# Designing a nanobody against ketosteroid isomerase

The target is ketosteroid isomerase: MIQMHQDLLAKAYAAFNTRNIDAALAVMHPDIEWANLMQGGHVHGHEAVRDYWTHQWSIINPHVEPKKFQLDETGQIAVDVHLVVRDLDGNVMEDRMVQHIYIIKDDLIQRMDIKES

The starting nanobody, numbered sequentially along its chain: EVQLVESGGGLVQPGGSLRLSCAASGFRIGVFDVIGWVRRAPGKGEELVAYIRPVLDITDYADSVKGRFTISADISKNTAYLQMNSLRVEDTAVYYCAKLGAVNPDRVEHWGQGTLVTVSS

Modelled complex:
């Protein structure tokens, strides 16, 4: 159970890191709610995720490496992520651990929240 | 320990200006950090006046202050500022610098101690 969801999430991270939006959306529920670190709240739906990531990648160059997956007591999946953000010239702006919290619905990612640890 | 230290409050006449400063310590302002100003007036509760994502240079303002207040930051000084112009009596409040949630800027993660702004003729 958790391993199947780990594979789903690993696909999403790999797609993000290679800027393959179509591959990332293929593992997302149509009602996806994705945390918006640029304006707050969440973006909703596949087209909103596409627009959000396209805009983000036009101004910063993030890389997200999942390190640890845990099923929490509420059935959500917590992922410890090594976040490195570079500017468009390649200079490191951020290098730290963050935690992403996921809800899976119908074997697709339905929600992503961010919890700082 | 995260600390936020406000300065610049005082007494001013309607139509006047003040500039508030918020010096942050205990963390460096990062890519997704959100710094804002919350004000508290007698009988009105708390109002999120403005916030900035300093590294991304994204700002937002309450309708009540749009066009009159400008939030800014100097990342090299780890400091945020609120320029308050065309002040009105209803702007009288204690102004708190705050470190806000990145995903939910309505959530205050850390409060400053506040600085009093009094607008009176």
């Amino acid at each position: 159970m958790i391993q199947m969801h780990q594979d789903l999430l690993a696909k999403a991270y790999a797609a993000f890191n290679t800027r393959n939006i179509d591959a990332a959306l293929a593992v997302m529920h149509p009602d996806i709610e994705w945390a918006n670190l640029m304006q707050g709240g969440h973006v909703h739906g596949h087209e909103a995720v596409r627009d959000y990531w396209t805009h983000q990648w036009s101004i910063i160059n993030p890389h997200v490496e999942p390190k640890k997956f845990q099923l929490d007591e509420t059935g959500q999946i917590a992922v410890d992520v090594h976040l490195v953000v570079r500017d468009l010239d390649g200079n490191v702006m951020e290098d730290r651990m963050v935690q992403h919290i996921y809800i899976i619905k119908d074997d697709l990612i339905q929600r992503m929240d961010i919890k700082e640890s | 320990e995260v600390q936020l230290v406000e300065s610049g409050g005082g007494l001013v006449q309607p139509g006047g200006s003040l500039r508030l400063s918020c010096a942050a310590s205990g963390f460096r302002i990062g890519v997704f950090d959100v710094i804002g100003w919350v004000r508290r007036a007698p009988g009105k509760g708390e109002e999120l006046v403005a916030y900035i994502r300093p590294v991304l240079d994204i700002t937002d303002y309450a309708d009540s202050v749009k066009g009159r207040f400008t939030i800014s930051a100097d990342i090299s000084k780890n400091t945020a500022y609120l320029q308050m112009n065309s002040l009105r009596v209803e702007d009288t409040a204690v102004y708190y610098c705050a470190k806000l949630g990145a995903v939910n800027p309505d959530r205050v993660e850390h409060w400053g101690q506040g600085t009093l702004v009094t607008v009176s003729s």

All structures and binding outcomes here are computed predictions, and none has been tested by experiment.

## 1. Mutant A102K

Does A102K compromise binding?

Prediction: It doesn't; it strengthens it.

In the binder's CDR3, Ala102 only grazes the target's Asn36, Leu37 and Gly40. Lysine packs against Leu37 and makes a backbone hydrogen bond to target Glu116. These gains apparently outweigh the like charge of target Arg96 nearby and a lost contact between binder Val103 and target Ala35. This mutant becomes the incumbent, the design on which further replacements are made.

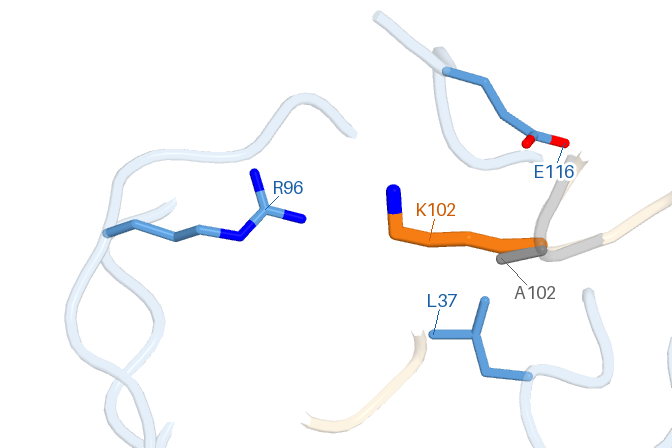
A102K beside target Leu37, Arg96 and Glu116, with the old side chain gray, the new one orange and target residues blue. Each close-up shows one of several predicted models, with close polar atoms joined by dashes; only those that persist from model to model count as bonds in the text.

## 2. Mutant R53N

After R53N, how well does this nanobody bind?

Prediction: Probably far less well than the incumbent.

Arg53 in CDR2 lies against target Met38 and Gln39 and hydrogen-bonds to the backbone of Leu37 and Met38. The shorter asparagine holds only Met38. The pose shifts and, although new packing appears elsewhere, CDR3 loses its backbone hydrogen bonds to target Gly41 and Glu116. Arginine stays.

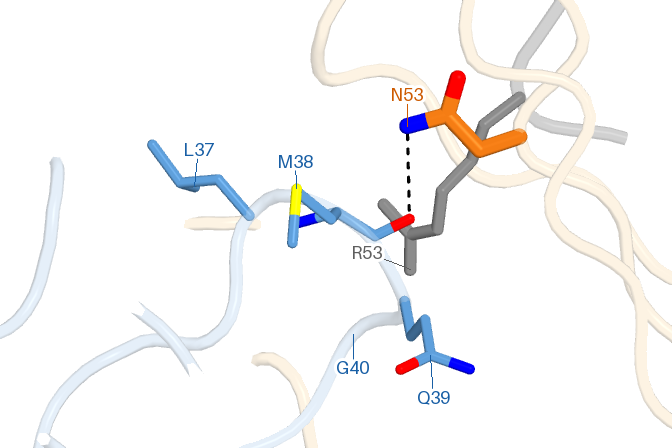
R53N with target Leu37, Met38, Gln39 and Gly40.

## 3. Mutant V31A

Suppose V31A is introduced. Is binding expected to drop?

Prediction: Yes, it drops.

Val31 in CDR1 touches target Val85, Met93 and Glu94. Alanine keeps the backbone hydrogen bond to Glu94 but packs only against Val85. New contacts from binder Phe32 and Val55 seem not to make up for the two missing methyl groups, and valine is kept.

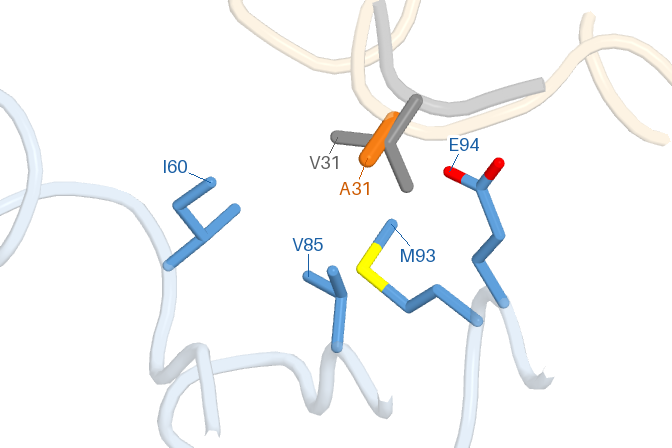
V31A among target Ile60, Val85, Met93 and Glu94.

## 4. Mutant R53L

How would you characterise the outcome of R53L?

Prediction: Severely impaired binding.

The mutant cannot be placed reliably on the target, so its contacts are unknown. Leucine's side chain cannot donate the hydrogen bonds that arginine gives to the target backbone, which may explain the loss. The incumbent stands.

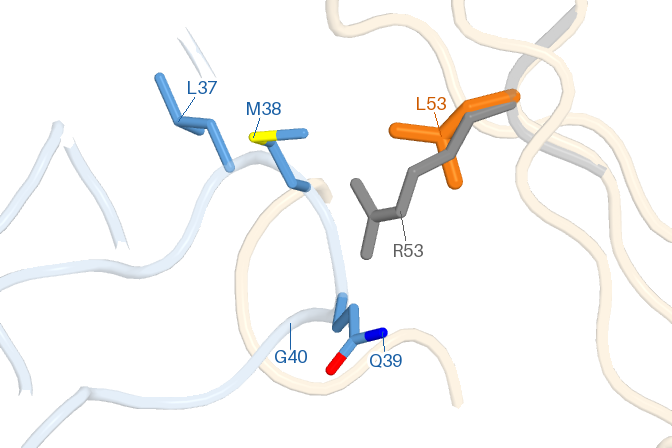
R53L laid onto the earlier design's pose, near target Leu37, Met38 and Gln39.

## 5. Mutant V31I

What does V31I do to binding?

Prediction: It greatly impairs it.

Isoleucine adds just one carbon, yet no trustworthy pose emerges. Since alanine also falls short, the space beside target Val85 and Met93 may be closely matched to valine, which remains in place.

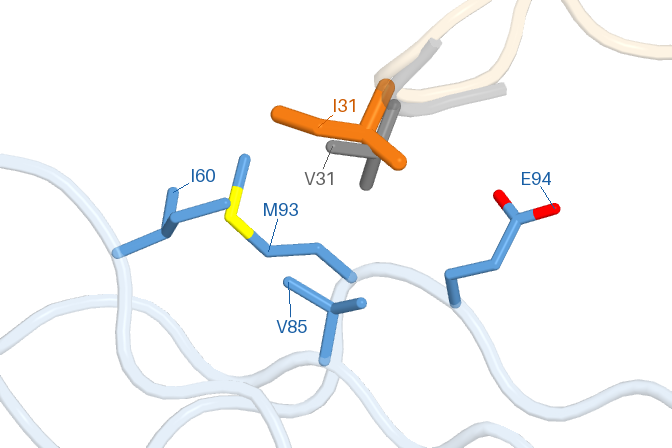
V31I with target Ile60, Val85, Met93 and Glu94.

## 6. Mutant E109M

Does E109M compromise binding?

Prediction: No, it strengthens it.

Glu109 in CDR3 puts a negative charge near target Glu116. Methionine removes that charge and settles against Glu116 and Ser117, plausibly trading repulsion for packing. Meanwhile, binder Lys102 exchanges target Leu37 for Ile114, and binder Leu56 loses touch with target Ile60. E109M joins A102K in the incumbent.

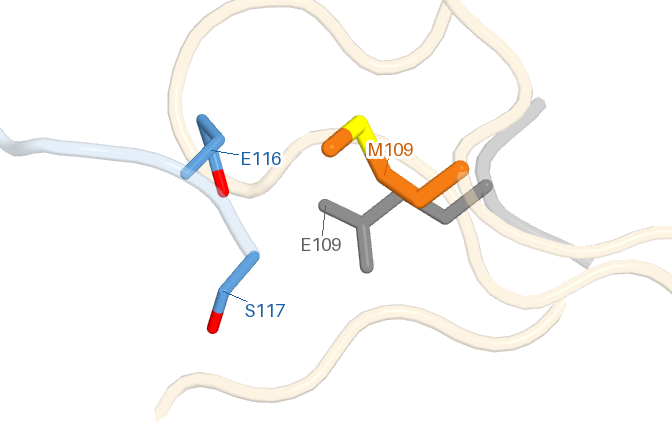
E109M next to target Glu116 and Ser117.

## 7. Mutant N104D

After N104D, how well does the nanobody bind?

Prediction: Probably about as well as before.

Asn104 in CDR3 merely brushes target Glu116, and aspartate makes no lasting contact. The added charge seems too peripheral to matter, and the replacement is not kept.

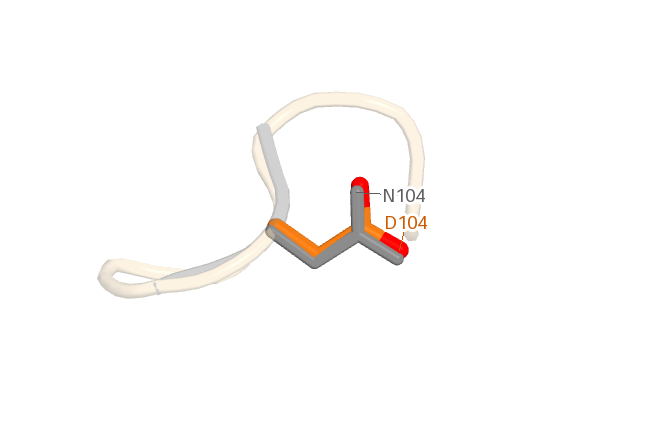
N104D, with no target residue close enough to draw.

## 8. Mutant R53N

Assume R53N is made with Met109 now present. Does binding drop?

Prediction: Yes, it drops steeply.

This time no dependable pose is found. The revised CDR3 apparently cannot substitute for arginine's hold on target Leu37, Met38 and Gln39. The incumbent is unchanged.

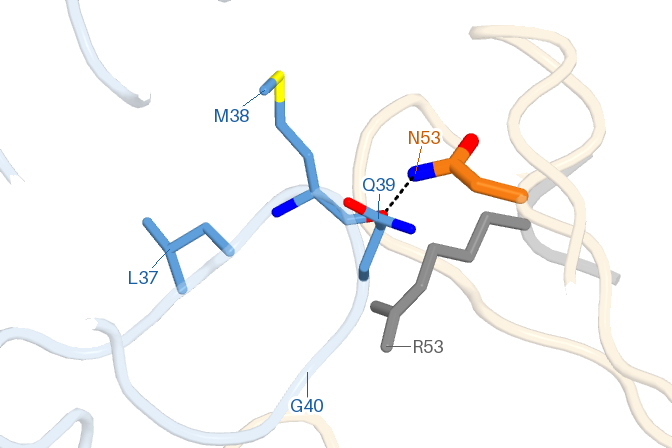
R53N beside target Leu37, Met38, Gln39 and Gly40.

## 9. Mutant L56F

What is the binding outcome of L56F?

Prediction: Improved binding.

In the incumbent's CDR2, Leu56 rests only on target Met38. Phenylalanine also reaches Ile59 and Ile60, so its broad ring probably covers this hydrophobic patch more fully. Binder Val55 gains contact with target Met93, while binder Arg53 gives up its hydrogen bond to the backbone of target Leu37. L56F is carried forward.

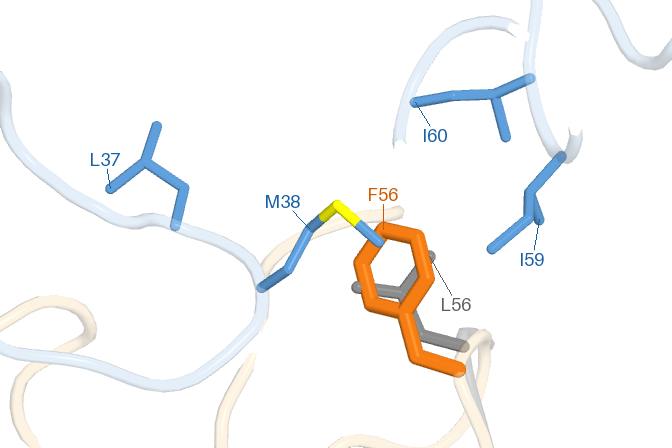
L56F with target Leu37, Met38, Ile59 and Ile60.

## 10. Mutant R53N

With Phe56 in place, what does R53N do to binding?

Prediction: It impairs it badly.

Here Arg53 packs against target Met38 and Gln39 and hydrogen-bonds to the Gln39 backbone. Asparagine bonds to the Met38 backbone but loses the packing, suggesting that a polar tip needs a long stem too. Some contacts form elsewhere, but binder Val31 loses its bond to target Glu94, and binder Lys102 its packing against target Ile114 and Glu116. Arginine is retained.

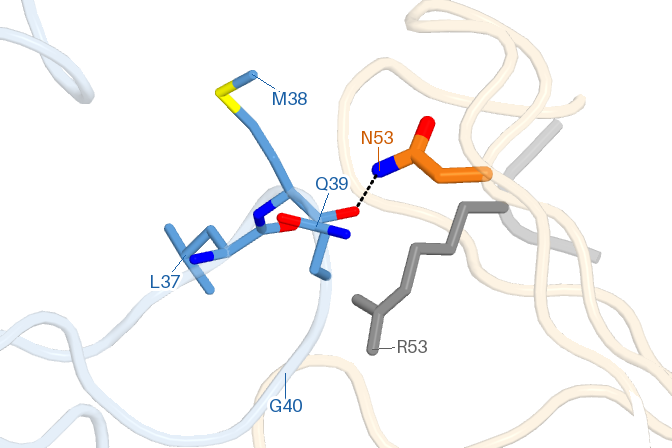
R53N near target Leu37, Met38, Gln39 and Gly40.

## 11. Mutant N104Q

Does N104Q compromise binding?

Prediction: No, binding is essentially intact.

Glutamine lengthens the side chain by one carbon but, like asparagine, only skims target Glu116. With no clear gain, the incumbent stays.

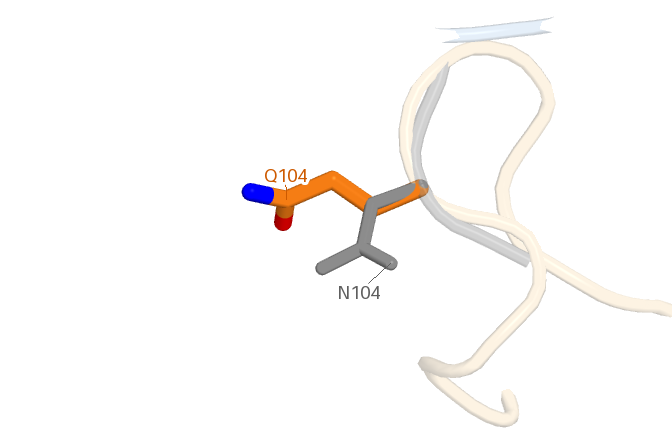
N104Q, with no target residue near enough to show.

## 12. Mutant R53M

After R53M, how well does the nanobody bind?

Prediction: Probably much less well than before.

Methionine is long and flexible, but lacks arginine's charged, hydrogen-bonding tip. No reliable pose results, which suggests that length alone is not enough beside target Met38 and Gln39. The replacement is dropped.

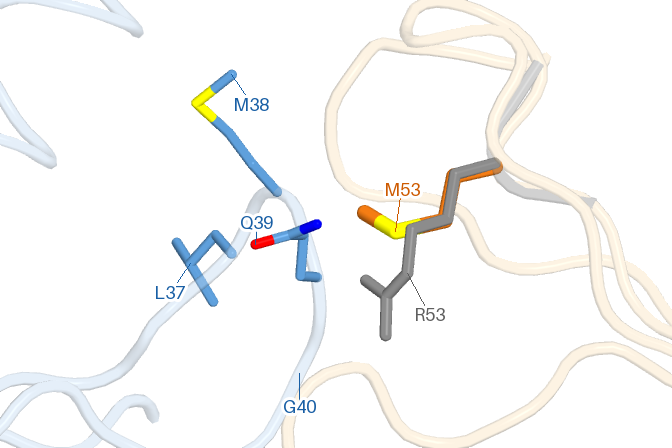
R53M laid onto the earlier design's pose, beside target Leu37, Met38 and Gln39.

## 13. Mutant F56Y

Suppose F56Y is introduced. Is binding expected to fall?

Prediction: Yes, by a large margin.

Tyrosine keeps target Met38 and Ile59 but loses Ile60, and binder Phe32 swaps target Gln56 for Leu83. These modest changes hardly explain so large a fall, though a hydroxyl may be costly against a nonpolar patch. Phe56 stays.

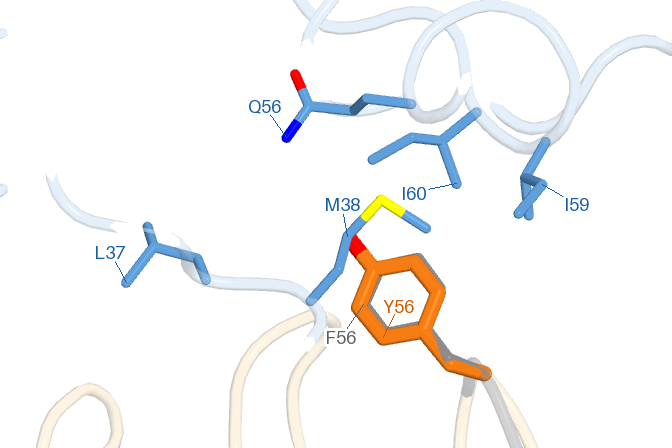
F56Y among target Met38, Gln56, Ile59 and Ile60.

## 14. Mutant F32W

How would you characterise the outcome of F32W?

Prediction: Greatly impaired binding.

Phe32 in CDR1 sits against target Leu37, Gln56 and Ile60. Tryptophan keeps all three and adds a hydrogen bond to target Glu94. CDR2 gains contacts too, while binder Lys102 and Met109 lose target Ile114 and Ser117, respectively. The contacts do not readily account for the result; perhaps the bulkier ring disturbs how the loops sit. The incumbent holds.

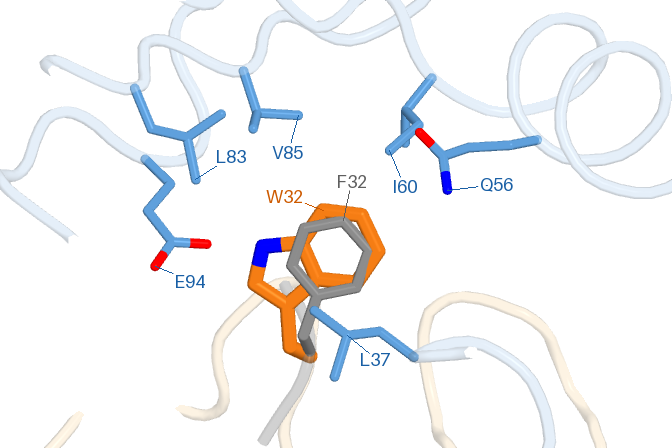
F32W with target Leu37, Gln56, Ile60 and Glu94.

## 15. Mutant F32N

What does F32N do to binding?

Prediction: It weakens it sharply.

Small, polar asparagine keeps only target Leu37, and binder Val31 parts from target Met93. The lost nonpolar packing probably outweighs the new contacts made by CDR2. Phenylalanine is kept.

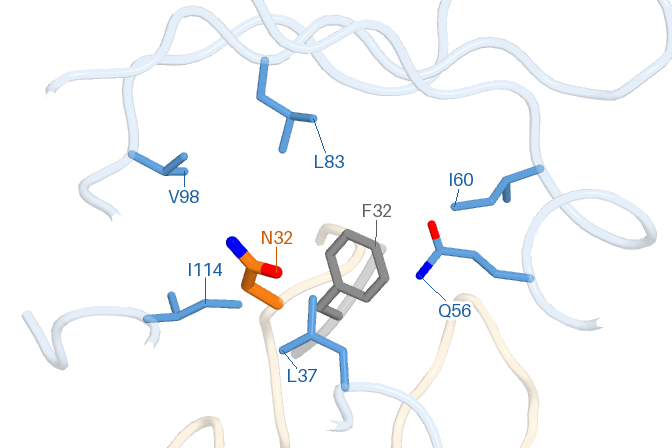
F32N near target Leu37, Gln56 and Ile60.

## 16. Mutant R107E

Does R107E compromise binding?

Prediction: No, binding stays about level.

Neither arginine nor glutamate makes a persistent target contact from this CDR3 position, which is probably why reversing the charge matters so little. The replacement is not adopted.

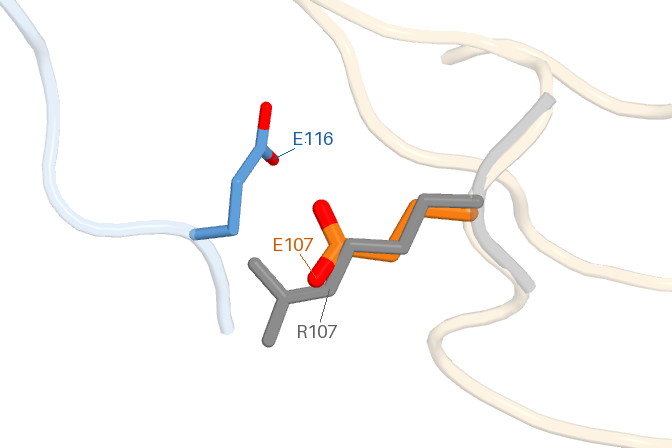
R107E with target Glu116.

## What this target wants from a binder

The best design carries L56F/A102K/E109M and is predicted to bind far better than the start, with a confidently modelled interface.

Its sequence: EVQLVESGGGLVQPGGSLRLSCAASGFRIGVFDVIGWVRRAPGKGEELVAYIRPVFDITDYADSVKGRFTISADISKNTAYLQMNSLRVEDTAVYYCAKLGKVNPDRVMHWGQGTLVTVSS

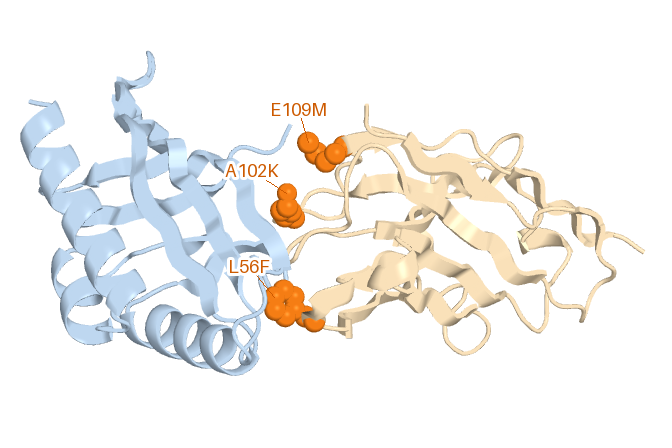
The whole final complex, target pale blue and binder pale orange, with the side chains of L56F/A102K/E109M as orange spheres.

The predictions favor an interface shared among all three CDRs. In CDR1, they favor closely sized hydrophobic side chains: Val31 against target Ile60, Val85 and Met93, and Phe32 against target Leu37, Gln56 and Ile60. In CDR2, Arg53 supplies both reach and a hydrogen bond to the target backbone, Val55 meets target Met93, and Phe56 lays a nonpolar ring over target Met38, Ile59 and Ile60.

In CDR3, they favor Lys102 and Val103, which pack against target Ile114 and between them make backbone hydrogen bonds with target Gly41 and Glu116, along with neutral Met109 beside Glu116 and Ser117. Binder positions 104 and 107 tolerate the replacements tried.

What the predictions disfavor in the binder is replacing Arg53, shrinking or enlarging residues 31 and 32, adding a hydroxyl to Phe56, and leaving a negative charge at position 109.